# Fitting an antibody to the helices of T33_dn2B

The site on T33_dn2B asks a binder for two kinds of chemistry at once. Its helices present leucine, isoleucine and tryptophan side chains, which favor burial, among arginines, lysines and glutamates, which are costly to pull away from water. An antibody has to cover the greasy surface while giving the charges a partner or leaving them solvated.

Target sequence: MEEAELAYLLGELAYKLGEYRIAIRAYRIALKRDPNNAEAWYNLGNAYYKQGDYREAIRYYLRALKLDPENAEAWYNLGNALYKQGKYDLAIIAYQAALEEDPNNAEAKQNLGNAKQKQGLEHHHHHH

Starting antibody Fv: VH: QVQLVQSGAEVKKPGSSVKVSCKASGGTSKNSFVHWVRQAPGQGLEWMGIIWPKYGTAYYNQRFKGRVTITADESTSTAYMELSSLRSEDTAVYYCARGPLWFGLGSEDAVWGQGTLVTVSS VL: DIVMTQTPLSLSVTPGQPASISCRSSQSLLDDDVFTYLHWYLQKPGQSPQLLIYEVSKRASGVPDRFSGSGSGTDFTLKISRVEAEDVGVYYCMQFDPTLATFGQGTKLEIK

The two are predicted to dock like this:
């Protein structure tokens, strides 16, 4: 089994066990050897998200999406990370992209609505 | 493959508004975003914001928020940047650039328009 | 906001000699070595900006190998091993934090 594949499998196992720092390290090892693995970039983003490191999660979701722009789950989770950062305008963009790739994602529809409501409250507050 | 053609140079008075257009010719992808960047005479480049034309969703550099409006008309493959309450320091060449995803300025596939000189004179 | 500071702001080089341009960010752009969203543009006289180097060290298509980029964290460098007359223009570094793009002030390269 190649080192990159073994590191990726270690990342998956660590993630399931809730060992997100180990998962992050394992995914980084895998990606250094195989930087074109979109799934590994996406899962690295998920590990950072689980740690509450939303800024890092955003960076790695975007890398995954550069390689595989049709990954609806990556768009959706990018939207969630942006929302957690209070970047509601950008979260709306990400949720719209998620729904473009998977129109039946009810959570994305709901969270898009939530982000639009937050955006409207922000704009209303600033204008008063 | 894709070419961006911007509207012609404009001379404006302080306090007025300007609307610059950026029309794409050739094919565009659904994930294509339009960036606006300006350059004052003898100065560097300054990023103003982006739009996803399909949805009309825009995001702005906070420095311009409140004075800039970026819009798009997908039926004509045209993006627009409108800057209001013009001042002499808004004299600049305004560029549009189109690329994949919103980080597309760093992509080899990004295409820049020719630039539009806007002169704000008293 | 991340501020990008370039040095020097102006550079005058004899053809065939090397040139080096520095770009420093006010915050670390990324803490790992995998890649960083830092790019270099060249704006030749009378032209729109064109991408030279992307993600620190990757040359854009058609860019000669005399151009190279390096760096990490807060410190990035563009090098031209042998300056040619066609290299005249203003060089910009740019970072793209997914929420904001910021450019350096530019470095004007001239031929002596």
């Amino acid at each position: 089994m190649e080192e990159a594949e073994l590191a990726y499998l270690l990342g998956e196992l660590a993630y399931k066990l809730g060992e997100y720092r180990i998962a992050i390290r394992a995914y980084r090892i895998a990606l250094k050897r195989d930087p074109n693995n979109a799934e590994a970039w996406y899962n690295l983003g998920n590990a950072y998200y689980k740690q509450g490191d939303y800024r890092e999660a955003i960076r790695y979701y975007l890398r995954a999406l550069k390689l595989d722009p049709e990954n609806a789950e990556a768009w959706y989770n990018l939207g969630n990370a942006l929302y957690k950062q209070g970047k509601y305008d950008l979260a709306i963009i990400a949720y719209q992209a998620a729904l473009e790739e998977d129109p039946n994602n009810a959570e994305a529809k709901q969270n898009l609505g939530n982000a639009k409501q937050k955006q409207g409250l922000e704009h209303h507050h600033h204008h008063h | 493959q894709v070419q961006l053609v911007q509207s012609g140079a404009e001379v404006k008075k302080p306090g007025s508004s300007v609307k610059v257009s950026c029309k794409a010719s050739g094919g565009t992808s659904k994930n294509s975003f339009v960036h606006w960047v300006r350059q004052a005479p003898g100065q560097g480049l300054e990023w103003m914001g982006i739009i996803w034309p399909k949805y009309g969703t825009a995001y702005y550099n906070q420095r311009f928020k409140g004075r800039v409006t970026i819009t798009a008309d997908e039926s004509t493959s045209t993006a627009y940047m409108e800057l209001s309450s013009l001042r002499s320091e808004d004299t600049a060449v305004y560029y549009c650039a189109r690329g994949p995803l919103w980080f597309g300025l760093g992509s080899e596939d990004a295409v820049w328009g020719q630039g539009t000189l806007v002169t704000v004179s008293s | 906001d991340i501020v990008m500071t370039q040095t020097p702001l102006s550079l005058s080089v004899t053809p065939g000699q090397p040139a080096s341009i520095s770009c420093r960010s006010s915050q670390s752009l990324l803490d790992d070595d995998v890649f960083t969203y830092l790019h270099w543009y060249l704006q030749k006289p009378g032209q729109s900006p064109q991408l030279l180097i992307y993600e620190v060290s990757k040359r854009a298509s058609g860019v000669p190998d005399r151009f190279s980029g390096s760096g990490s964290g807060t410190d990035f460098t563009l090098k031209i091993s042998r300056v040619e007359a066609e290299d005249v223009g203003v060089y910009y570094c740019m970072q793209f934090d997914p929420t904001l793009a910021t450019f350096g002030q530019g470095t004007k390269l001239e031929i002596k």

Binder residues carry H: or L: for the heavy or light chain, and target residues have no prefix. Numbering is sequential along each chain. Every complex here is a computed model, and every outcome is a prediction rather than a measurement. Each variant is compared with the baseline, the best design so far.

## H:Y55N/L:E55Y

The paired mutations H:Y55N/L:E55Y give a large predicted loss. In the starting design, H:Tyr55 in CDR-H2 rests against Gln96 and hydrogen-bonds to Glu100, while L:Glu55 in CDR-L2 forms salt bridges with Arg63 and Lys66. The variant cannot be placed reliably on the target, so its contacts are unknown. Losing those polar partnerships is a plausible cause, but neither mutation can be singled out.

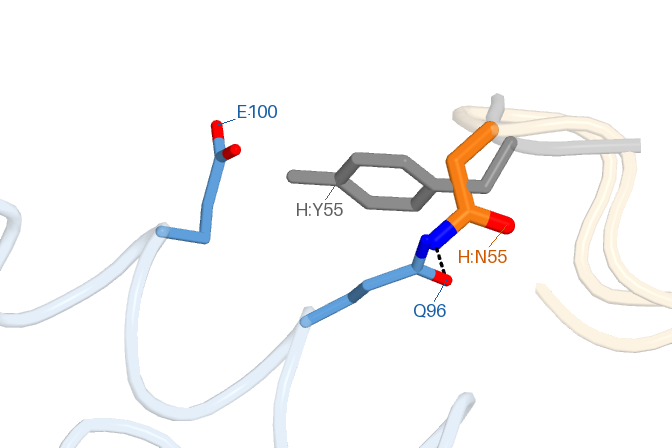
H:Y55N beside target Gln96 and Glu100, with the old side chain in gray, the new one in orange and target residues in blue. Throughout, dashed lines are the polar contacts of just the one model drawn; the discussion ignores those that don't recur across predictions.

## L:E55M

On its own, L:E55M scores below the baseline. Methionine is about as long as glutamate but has no charge to offer Arg63 and Lys66. The modeled arrangement is again uncertain, though the result suggests that this basic patch prefers an acidic partner.

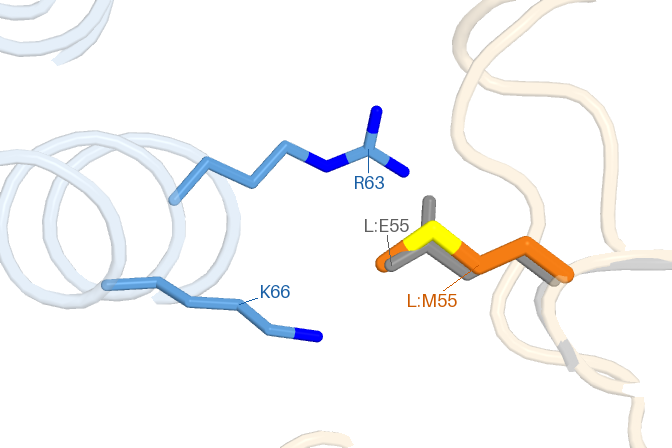
L:E55M with target Arg63 and Lys66.

## H:K54V/H:F103L

H:K54V/H:F103L comes out far behind in the prediction. H:Lys54 in CDR-H2 originally lies along Glu100 and pairs with its charge, and H:Phe103 in CDR-H3 leans on Leu62. Valine cannot make that salt bridge, and leucine offers less surface than phenylalanine. Either could matter, and there is no dependable model of the new contacts.

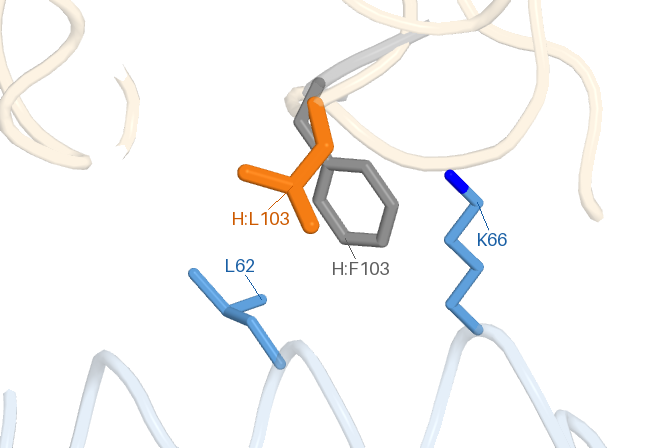
H:F103L with target Leu62 and Lys66.

## H:Y59F

Removing a CDR-H2 hydroxyl with H:Y59F is computed to be unfavorable. Both rings sit against Asp89 and Leu90. Elsewhere, H:Trp102 gains Trp75 and L:Tyr37 hydrogen-bonds to the Arg63 backbone, while L:Pro98 loses Arg59. These shifts do not clearly explain the loss, although a polar ring tip may be more comfortable beside Asp89.

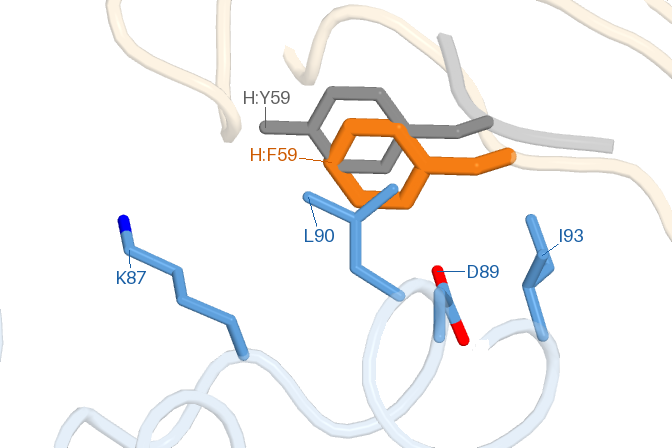
H:Y59F with target Lys87, Asp89, Leu90 and Ile93.

## H:N31Y/L:D31Y

H:N31Y/L:D31Y brings a large predicted gain and becomes the baseline. In CDR-H1, H:Asn31 only grazes Pro69, whereas H:Tyr31 lies against Pro69, Trp75 and Ala97 and hydrogen-bonds to Glu101. In CDR-L1, L:Asp31 has no consistent partner, whereas L:Tyr31 meets Arg55 and Arg59 and hydrogen-bonds to Arg55. H:Trp102 also picks up Trp75, and L:Phe35 reaches Arg59.

Tyrosine probably suits this mixed surface because its ring covers nonpolar atoms while its hydroxyl engages a charged neighbor. The mutations arrive together, so the credit belongs to the pair.

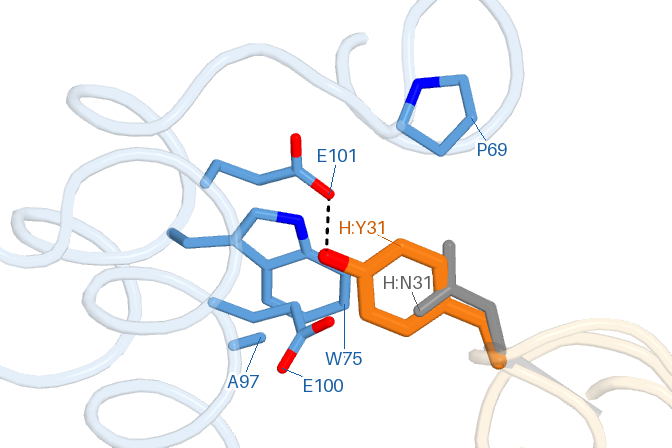
H:N31Y with target Pro69, Trp75, Ala97, Glu100 and Glu101.

## H:P100R

H:P100R scores about level with the new baseline and is not kept. H:Pro100 in CDR-H3 makes no lasting target contact, and arginine merely brushes Pro69. H:Phe103 gains Lys66 as L:Phe35 loses Arg59. The added charge finds no partner, which may be why so little changes.

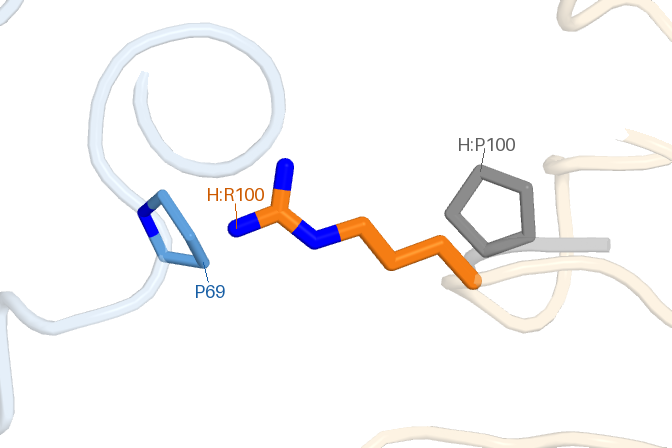
H:P100R with target Pro69.

## H:W52K

H:W52K is far inferior by the score. H:Trp52 in CDR-H2 covers Ile93, Gln96 and Ala97. Lysine keeps Ile93 and Ala97 and adds a salt bridge to Glu100, while H:Phe33 gains Trp75 and L:Asp32 pairs with Arg28. However, H:Tyr31 loses Trp75 and Ala97, and H:Tyr55 loses its hydrogen bond to Glu100. The broad indole seems to support its neighbors as well as cover the helix, and new salt bridges apparently cannot compensate.

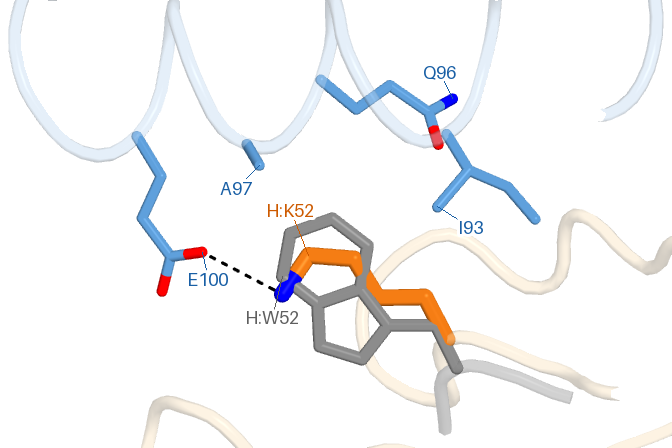
H:W52K with target Ile93, Gln96, Ala97 and Glu100.

## H:W102M

H:W102M leaves the prediction essentially unchanged, so the baseline stays. Here H:Trp102 in CDR-H3 touches Leu62, Trp75, Leu78, Leu82, Leu90 and Ile93, while methionine retains only Leu90 and Ile93. L:Val34 gains Lys32, and L:Phe35 loses Arg59. The contacts do not explain why so much lost packing costs so little, but a flexible hydrophobic chain may be adequate here.

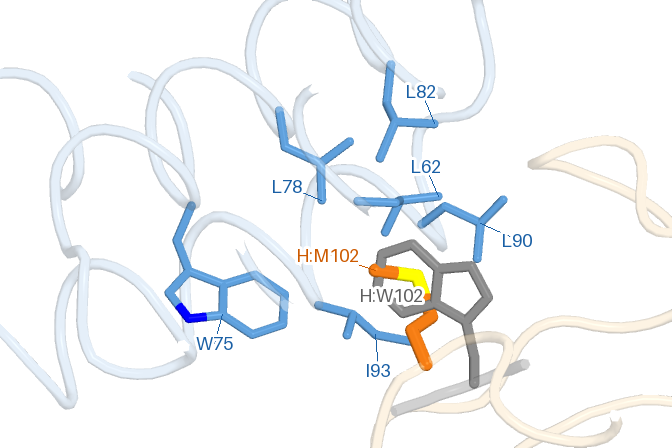
H:W102M with target Leu62, Trp75, Leu78, Leu82, Leu90 and Ile93.

## H:F103I

Next door, H:F103I is computed to be roughly neutral and is not carried forward. Isoleucine gives up phenylalanine's contact with Leu62 and finds no stable replacement. Meanwhile, L:Asp32 pairs with Arg28, L:Asp33 pairs with Lys32, and L:Tyr37 hydrogen-bonds to the Arg59 backbone, although L:Phe35 leaves Arg59. The light chain's polar gains may offset the lost packing.

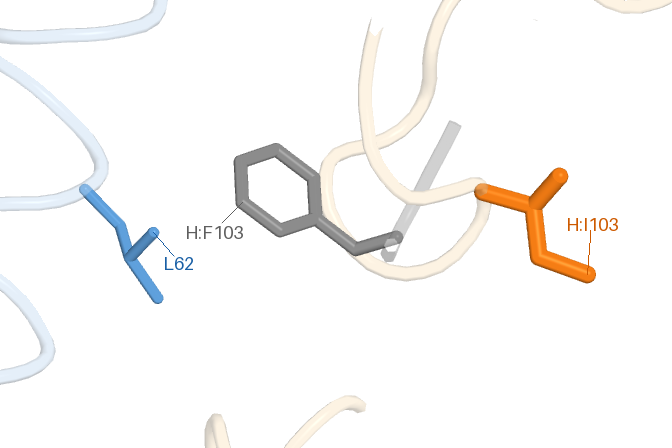
H:F103I with target Leu62.

## L:V34I

L:V34I comes out ahead in the prediction and joins both new tyrosines in the baseline. L:Val34 in CDR-L1 rests on Trp41, and isoleucine keeps that contact while extending to Arg28. L:Phe35 loses Arg59. The extra carbon probably fills space beside the nonpolar stem of Arg28, a reminder that charged residues offer packing surface too.

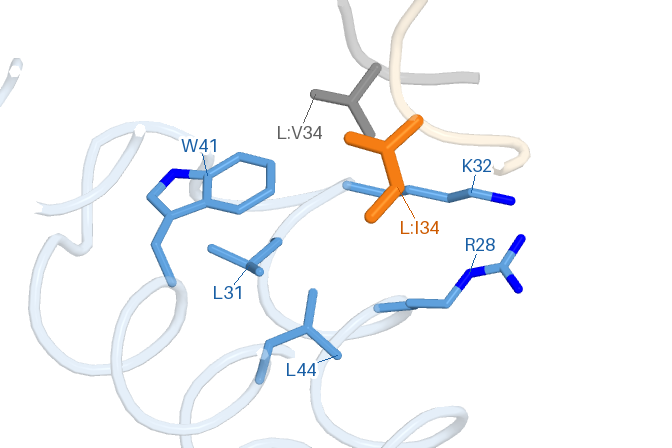
L:V34I with target Arg28, Leu31, Lys32, Trp41 and Leu44.

## H:L101S/L:A101P

Together, H:L101S/L:A101P produce a predicted loss. H:Leu101 in CDR-H3 sits against Trp75, a contact that the small, polar serine drops. Neither alanine nor proline at L:101 in CDR-L3 steadily engages the target, and Arg59 trades L:Pro98 for L:Phe35. Lost hydrophobic packing is a reasonable explanation, but proline could also distort its loop.

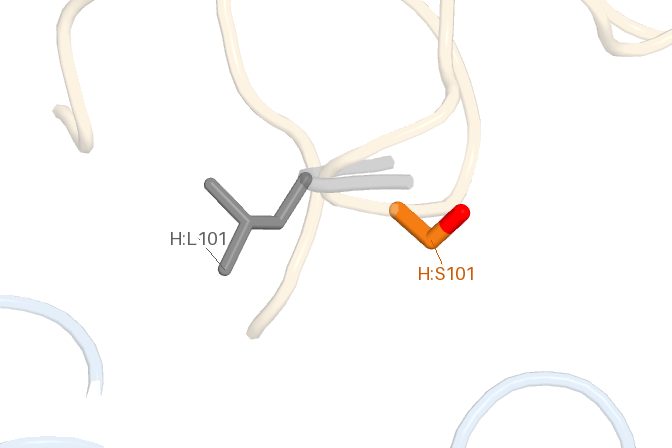
H:L101S, with the old binder laid onto the new pose and no target residue near enough to draw.

## H:S29F

With H:S29F in CDR-H1, the design scores below the baseline. Neither serine nor phenylalanine holds a contact with the target, so the interface offers no direct explanation. The bulky ring might disturb the loop that carries H:Lys30 and H:Tyr31.

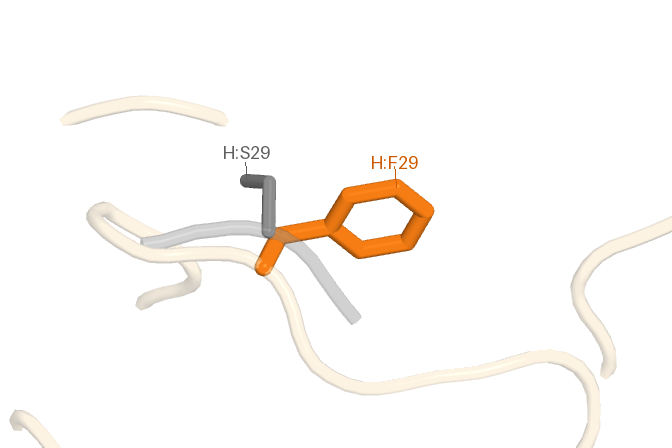
H:S29F, with no target residue near enough to draw.

## H:Y31F/L:Y37F

H:Y31F/L:Y37F is computed to be strongly unfavorable. H:Phe31 preserves the packing against Pro69, Trp75, Ala97 and Glu101 but loses the hydrogen bond to Glu101. In CDR-L1, L:Tyr37 only skims Arg59 and Arg63, while L:Phe37 settles against Leu62. Covering Glu101 without a hydrogen-bond donor is a likely cost, though the light-chain hydroxyl may matter as well.

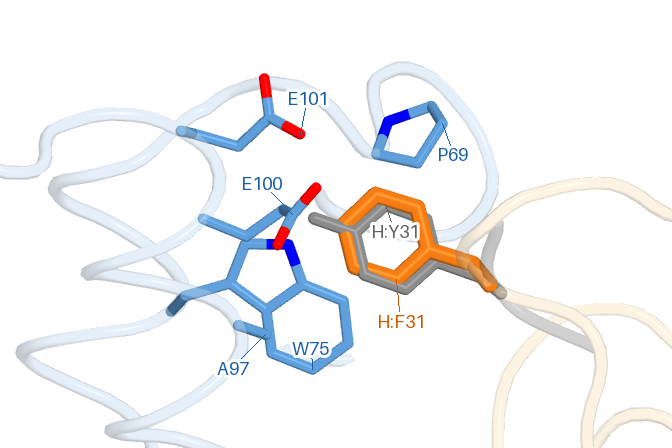
H:Y31F with target Pro69, Trp75, Ala97, Glu100 and Glu101.

## H:W102F

H:W102F is inferior to the baseline by the score. In this baseline's model, H:Trp102 lies against Leu65, Lys66, Pro69 and Trp75, a different placement from before, and phenylalanine reaches only Leu62. Since methionine is tolerated in the earlier baseline, size alone is an unlikely explanation. A rigid phenyl ring may lack both tryptophan's reach and methionine's adaptability.

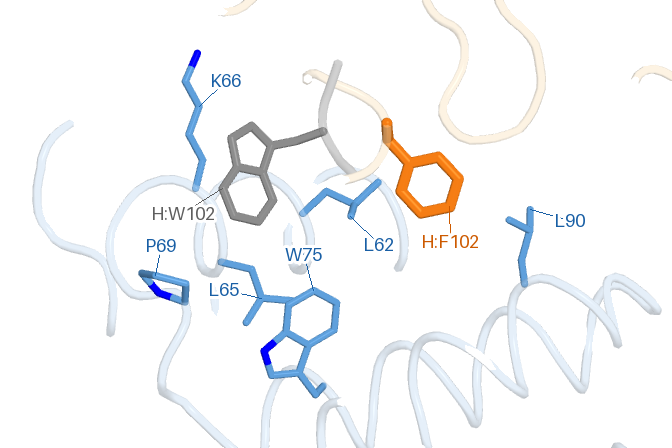
H:W102F with target Leu62, Leu65, Lys66, Pro69, Trp75 and Leu90.

## The resulting design

The best design carries H:N31Y/L:D31Y/L:V34I and scores far above the start, with a confidently modeled interface.

Final sequence: VH: QVQLVQSGAEVKKPGSSVKVSCKASGGTSKYSFVHWVRQAPGQGLEWMGIIWPKYGTAYYNQRFKGRVTITADESTSTAYMELSSLRSEDTAVYYCARGPLWFGLGSEDAVWGQGTLVTVSS VL: DIVMTQTPLSLSVTPGQPASISCRSSQSLLYDDIFTYLHWYLQKPGQSPQLLIYEVSKRASGVPDRFSGSGSGTDFTLKISRVEAEDVGVYYCMQFDPTLATFGQGTKLEIK

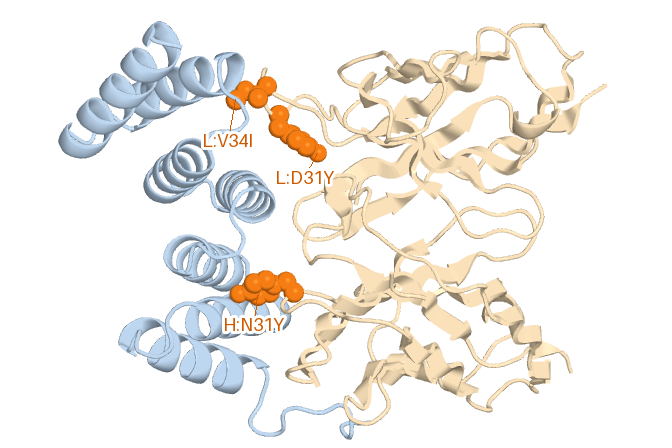
The whole final complex, with the target in pale blue, the binder in pale orange and side chains that differ from the start as orange spheres.

## What this target wants from a binder

The predictions favor broad aromatic side chains over the nonpolar patches: H:Trp52 on Ile93 and Ala97, and H:Tyr31 on Pro69 and Trp75. H:Leu101 and H:Trp102 also cover Trp75, with methionine tolerated at H:102 in an earlier baseline. On the light chain, they favor L:Ile34 against Arg28 and Trp41, and L:Tyr31 against Arg59, though the tyrosines at H:31 and L:31 are introduced only as a pair.

Around that packing, the favored models match the target's charges. H:Lys30 and H:Lys54 pair with Glu101 and Glu100, supported by the hydroxyls of H:Tyr31 and H:Tyr55. L:Asp32 pairs with Arg28, L:Glu55 with Arg63, and L:Asp97 with Arg55 and Arg59.

The predictions argue against neutralizing L:Glu55, trading H:Trp52 for lysine, placing phenylalanine at H:29 or H:102, and stripping hydroxyls from interface tyrosines such as H:Tyr59. They favor added packing that leaves the nearby charges with polar partners.